Side-chain replacements in a minibinder for an Acetobacterium N-acetyltransferase domain

The target was an N-acetyltransferase domain-containing protein from Acetobacterium, and the sequence used may represent just one domain of it.

Target sequence: MDEKDYDRIHDLMKASFQEEEIRTYESGLKQLEYTNYRILTVRNKDADIIGFIADWELESFIFLEHFAVDTKYRGAGIGSAMLATYLNQATNTVILEVEDYDTEIEKRRIGFYQRMGFHLSEFGYLQPILRGDTCKEIPLRIMSFSDKLTEQDFNTFKNEVFSKIYKVSN

The binder was a minibinder of 66 residues.

Starting sequence: MARRRRRRVTPEDVVESLREDGFRAKLEEDEDGREIVRIEDPEGNVLAREIWQDGVPISLEVSDVN

A model of the two together, with the target as the first chain:
């Protein structure tokens, strides 16, 4: 991915997620050097990046870390089409995090994923602190496509994410 | 790598999800029998078309919004 495209991706990340949920520009750019991390893009007819999915291929799971659509296109509903394409190509169980807050925004996000075939887990964790300049831990639950996780699968996933992505001890 | 066949998202799932969120979406069929998820703005203009073949999405065409 060239710097122009990454600049655009980073702008979409800042517009779509809280600061605690994303990496710095430099750290995120270095992350593309990992062979198991990728950013899949969707472009309009002018080749502008209008949305993306960033994921990690783990041993037993795919971790969908970030999924965003440009605000100009959110009213068009293309997120469902993007996600359908992604899920039908996935070669393993897809897992994502949602915030464990009882807000209308989170309820709509969970509802969206449930309609697309994700199951909300009864298990969750506190997101580890990712950046030295933040100290906010985010309570999370996870969702999985296409089957609900067992407790054993959840623990396997948590251990992989904490060690390989968050780089912390469990 | 052993892979198991998983439940797949259908064109109907996509249209239903879009309609539940209040968007204008239709399922159409082209001359070759492929299913098309058509997404429209409130004025009826096409914003996106996702073409499905044999239960698999093969392309997503997105128009400019301006």
């Amino acid at each position: 991915m060239d710097e122009k495209d990454y600049d655009r991706i980073h702008d979409l990340m800042k517009a779509s997620f809280q600061e605690e949920e994303i990496r710095t520009y430099e750290s995120g750019l270095k992350q593309l050097e990992y062979t198991n991390y990728r950013i899949l893009t969707v472009r309009n007819k002018d080749a502008d990046i209008i949305g993306f999915i960033a994921d990690w291929e783990l041993e037993s799971f795919i971790f969908l870390e970030h999924f965003a659509v440009d605000t100009k296109y959110r009213g068009a509903g293309i997120g469902s089409a993007m996600l359908a394409t992604y899920l039908n190509q996935a070669t393993n169980t897809v897992i994502l995090e949602v915030e464990d807050y009882d807000t209308e925004i989170e309820k709509r996000r969970i509802g969206f994923y449930q309609r697309m075939g994700f199951h909300l887990s009864e298990f969750g964790y506190l997101q580890p602190i990712l950046r030295g300049d933040t100290c906010k831990e985010i309570p999370l639950r996870i969702m999985s496509f296409s089957d609900k996780l067992t407790e054993q699968d959840f623990n396997t996933f948590k251990n992989e994410v904490f060690s390989k992505i968050y780089k912390v001890s469990n | 790598m052993a892979r198991r066949r998983r439940r797949r998202v259908t064109p109907e799932d996509v249209v239903e999800s879009l309609r539940e969120d209040g968007f204008r979406a239709k399922l159409e069929e082209d001359e070759d029998g492929r299913e098309i998820v058509r997404i429209e703005d409130p004025e009826g203009n096409v914003l996106a078309r996702e073409i499905w073949q044999d239960g698999v999405p093969i392309s997503l065409e997105v128009s400019d919004v301006n």

The site centred on a helical stretch of the target from A76 to N88, flanked by R115 in another helix, I50 and F145 in strands, and loop residues such as N44 and Y73. The binder covered it with its first helix, its third and fourth strands and the loops near both ends. All structures and binding outcomes here were computed predictions, and none came from an experiment. Each mutant was made from the working design, meaning the best design up to that point, and compared with it.

The first mutant combined R4L and S17N and gave a predicted loss of affinity. Binder R4, in the N-terminal loop, had made no steady target contact, whereas S17, in the first helix, had hydrogen-bonded to target S80. The mutant could not be placed on the target with confidence. The larger asparagine may have fitted poorly where serine had been, but the two replacements were not separated, and both were discarded.

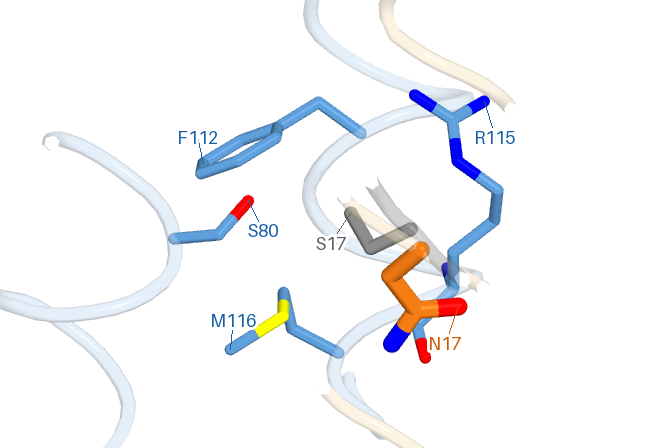
S17N near target S80, F112, R115 and M116, with the mutant laid onto the earlier design's pose, the old side chain gray, the new one orange and target residues blue. Throughout, dashed lines are the polar contacts of just the one model drawn; the text counts only contacts that most of the models share.

The model indicated that R6K left the interface about as strong as before. In the binder's N-terminal loop, arginine had hydrogen-bonded to the backbone of target A90, while lysine only grazed target S146. That bond therefore seemed to contribute little. The working design kept R6.

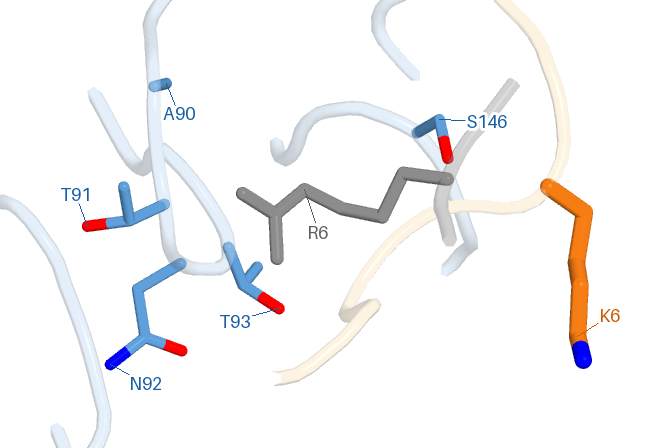
R6K with target A90, N92 and S146.

When R4L and F23H were introduced together, predicted binding improved. Binder position 4 still had no steady partner. In the loop after the first helix, F23 had rested against target G75 and G77, and histidine kept those contacts while adding a hydrogen bond to the G75 backbone. Glycine leaves its backbone accessible, which could suit a ring with polar nitrogens, although neither replacement was tested alone. Both entered the working design.

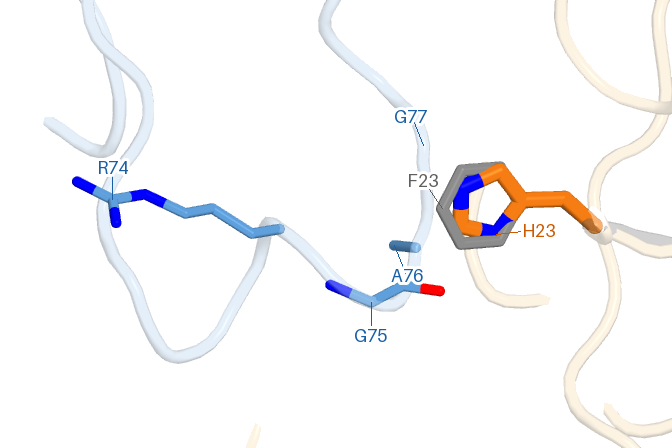
F23H beside target G75, A76 and G77.

E50L brought a large gain in predicted affinity. Glutamate in the binder's third strand had packed against target A81 and hydrogen-bonded to target T85. Leucine retained only the A81 contact. Burying a carboxylate beside an alanine methyl group costs hydration, and a hydrophobic side chain probably avoided that cost, more than repaying the lost bond. L50 was carried forward.

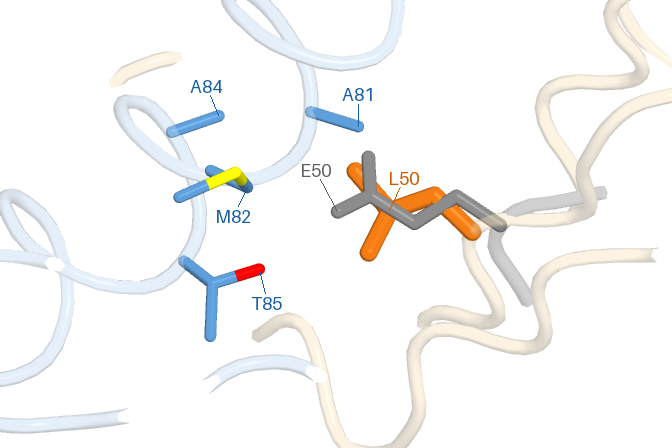
E50L facing target A81, M82, A84 and T85.

According to the model, D21H together with V65L greatly weakened the interface. D21, in the binder's first helix, had formed a salt bridge with target R115, and histidine lay against target F112 instead. V65, in the C-terminal loop, had packed on target Y73 and bonded to it through the backbone. Leucine touched target K72 and Y73 but lacked that hydrogen bond. Losing the charge pair was a plausible cause, though either replacement could have contributed. Neither was kept.

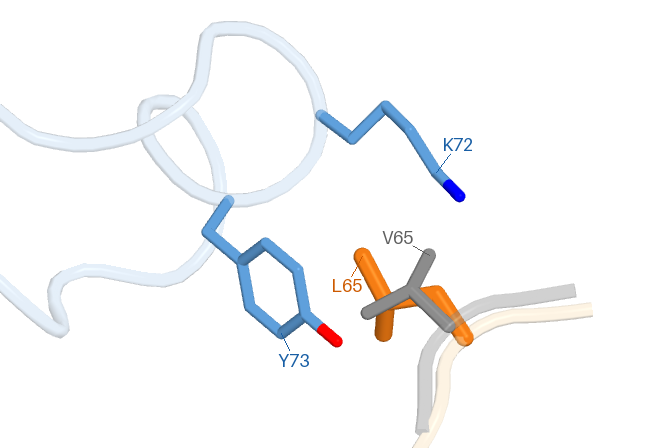
V65L next to target K72 and Y73.

With V65I introduced, the predicted binding was essentially unchanged. Isoleucine, which branches at the beta carbon as valine does, preserved both the packing and the backbone hydrogen bond with target Y73. Its extra carbon found no new partner, and valine stayed.

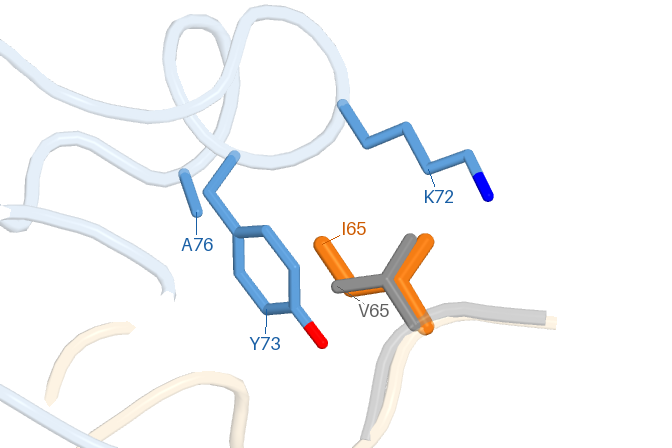
V65I with target K72, Y73 and A76.

L50I caused a large loss of predicted affinity. Binder L50 had sat against target A81, but with isoleucine the complex had no reliable pose. The two residues are isomers, so the difference pointed to shape: branching next to the backbone may have suited this position poorly. The working design retained leucine.

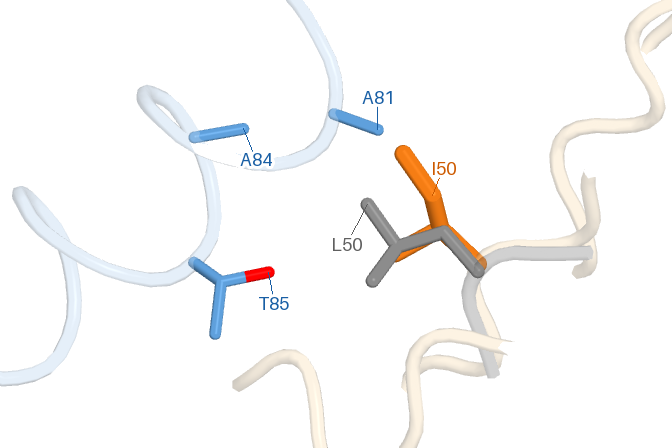
L50I opposite target A81, A84 and T85.

The model found that D13V strengthened the interface. Aspartate at this position in the binder's first helix had no lasting contact with the target, while valine packed against target M116. Methionine offers a flexible, nonpolar surface, so the replacement probably extended the hydrophobic interface. V13 joined the working design.

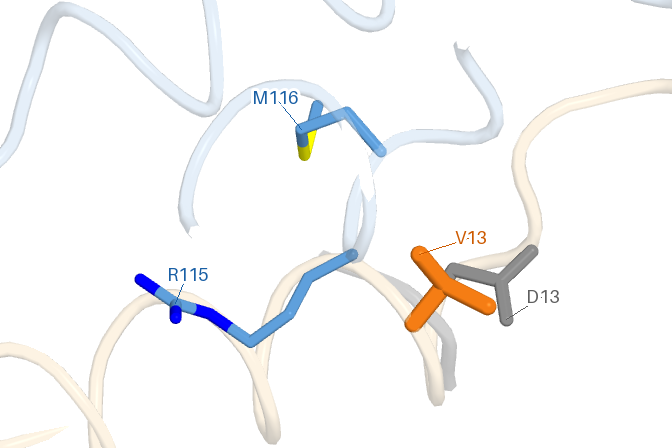
D13V near target R115 and M116.

Introducing V62W severely impaired predicted binding. Valine in the binder's fourth strand had nestled among target I50, Y73 and I78, with a backbone-to-backbone hydrogen bond to target K45. The tryptophan mutant yielded no trustworthy placement. An indole ring was probably too large for that space, and the replacement was rejected.

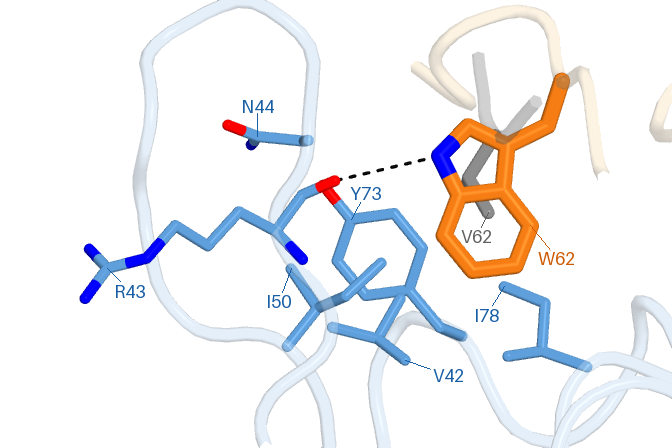
V62W among target V42, N44, I50, Y73 and I78.

D21E left predicted affinity at about parity. Glutamate made the same salt bridge to target R115 as aspartate had. A long, flexible arginine could presumably meet a carboxylate at either length, and the working design kept D21.

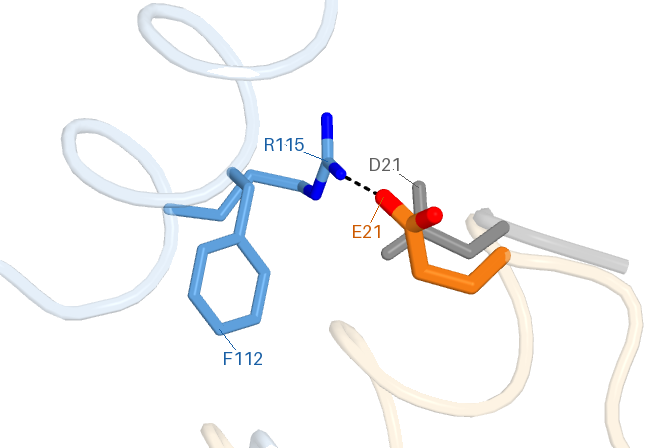
D21E with target F112 and R115.

In the model, L60V weakened the interface considerably. Leucine in the binder's fourth strand had reached target A81 and M82, whereas the shorter valine reached only A81. Elsewhere, binder V14 and S17 lost their contacts with target S80, and binder V62 lost its backbone bond to target K45. New contacts appeared from binder S17 to target R115 and from binder I39 to target A76 and G77. This pattern suggested that the binder had shifted once the leucine no longer filled its space. L60 remained.

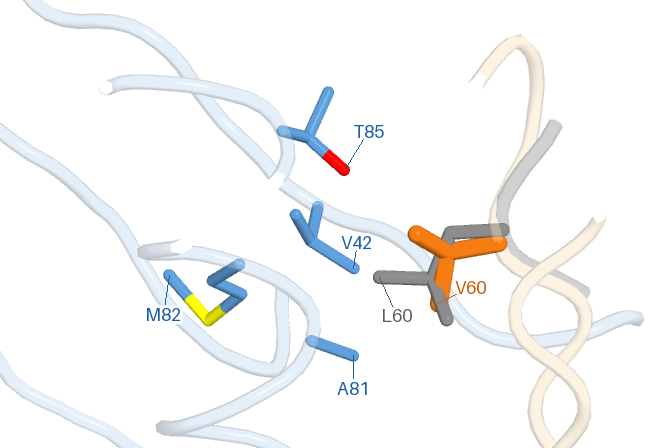
L60V facing target V42, A81, M82 and T85.

When V14I was introduced, predicted binding fell sharply. Valine in the binder's first helix had packed on target S80. Isoleucine touched target A84 and M116 instead, and the hydrogen bond from binder S17 to S80 disappeared. The added carbon may have nudged the helix out of a close fit, despite finding nonpolar partners. Valine was retained.

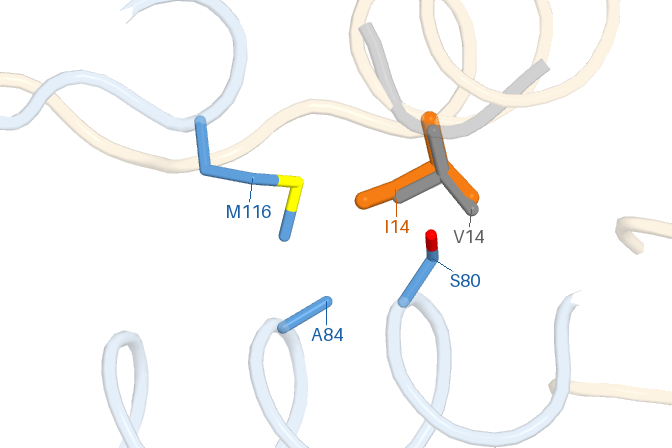
V14I with target S80, A84 and M116.

L18I produced a gain in predicted affinity. At this position in the binder's first helix, both side chains packed against target G77 and S80. Elsewhere, binder R6 regained its hydrogen bond to the target A90 backbone and binder I39 met target G77, while binder H23 lost contact with G77 and binder L47 with target A76. A small change in seating was possible, but the contacts did not clearly explain the gain. I18 was carried forward.

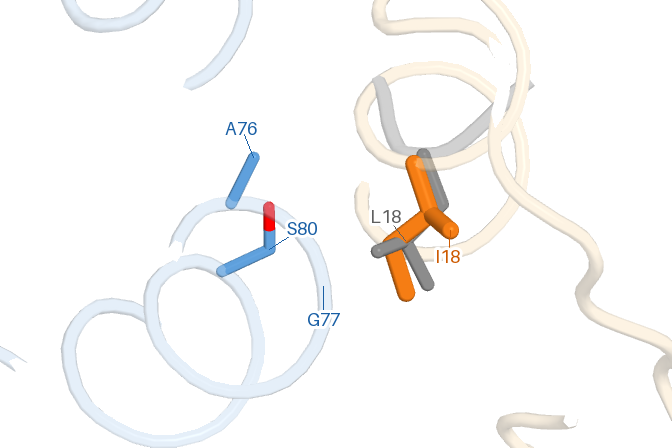
L18I against target A76, G77 and S80.

The model showed R7L leaving the strength of the interface much the same. R7, in the binder's N-terminal loop, had made a backbone hydrogen bond to target S146, while leucine merely brushed target F145 and S146. Neither arrangement appeared to matter much, and arginine stayed.

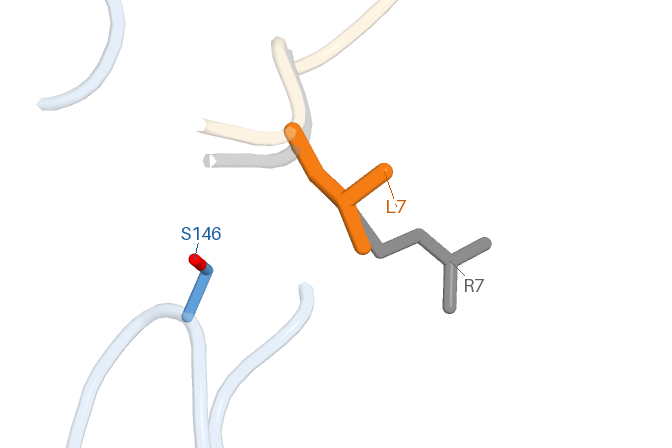
R7L beside target S146.

When L50I was introduced again, now alongside V13 and I18, predicted binding was greatly impaired. This time isoleucine could be placed, and it contacted target A81 as leucine had, but binder V14 no longer packed on target S80. The result supported the inference that isoleucine's shape disturbed the fit along this target helix. L50 was kept.

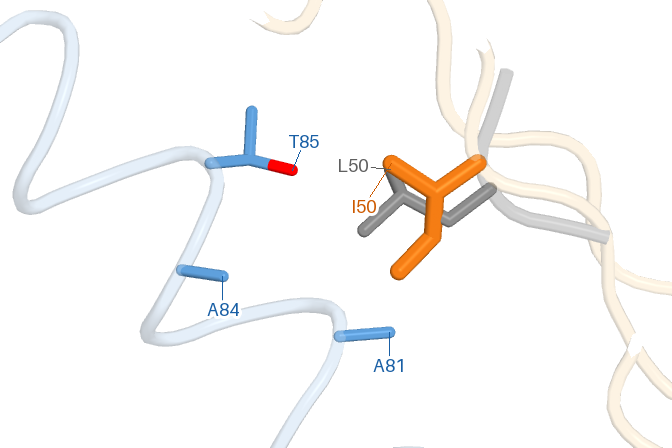
L50I with target A81, A84 and T85.

V65I, also repeated on the newer working design, gave roughly equal predicted affinity. Binder V65 now only packed on target Y73, and isoleucine added a backbone hydrogen bond to it, while binder R6 lost its bond to the target A90 backbone. These loop contacts seemed to come and go with little net effect, so valine remained.

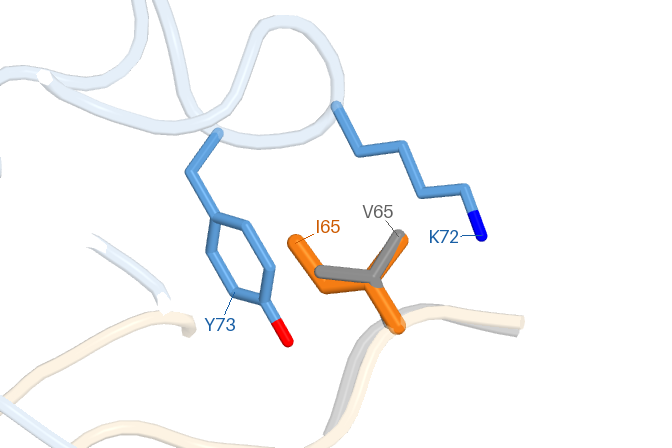
V65I alongside target K72 and Y73.

The best design overall was the working design that emerged from L18I, carrying R4L, D13V, L18I, F23H and E50L. It was predicted to bind far better than the starting design, and its interface was modelled with confidence.

Final sequence: MARLRRRRVTPEVVVESIREDGHRAKLEEDEDGREIVRIEDPEGNVLARLIWQDGVPISLEVSDVN

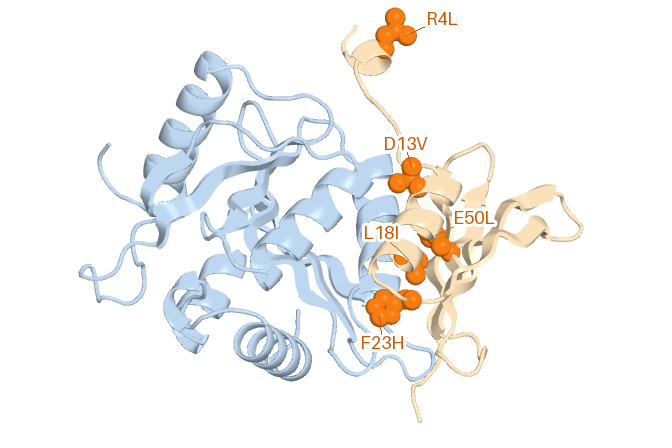
The whole final complex, with the target pale blue, the binder pale orange and the side chains that differ from the start as orange spheres.

The predictions favored closely fitted hydrophobic side chains along the target helix that carries G77, S80, A81 and M82. Binder position 50 did best with leucine against target A81, and position 60 with a leucine long enough to reach target M82. In the binder's first helix, the preferred residues were valine at 13 against target M116, valine at 14 against target S80 and isoleucine at 18 over target G77 and S80. Position 62 suited a compact valine near target I50 and Y73, with its backbone bonded to target K45. Binder V9 also lay against target A84, L87 and F145, although it was never varied.

Among polar contacts, the predictions were consistent with keeping an acid of either length at binder position 21 for target R115, and serine at 17 for target S80, though the evidence against other residues there came only from double mutants. Histidine at 23 likewise arrived in a pair, and it had no steady target contact in the final complex. Loop positions 6, 7 and 65 tolerated the single replacements tried. What the predictions disfavored was glutamate or isoleucine at 50, a shorter side chain at 60, and added bulk at 14 or 62. At the centre of this site, even one carbon added, removed or moved could greatly change the predicted binding.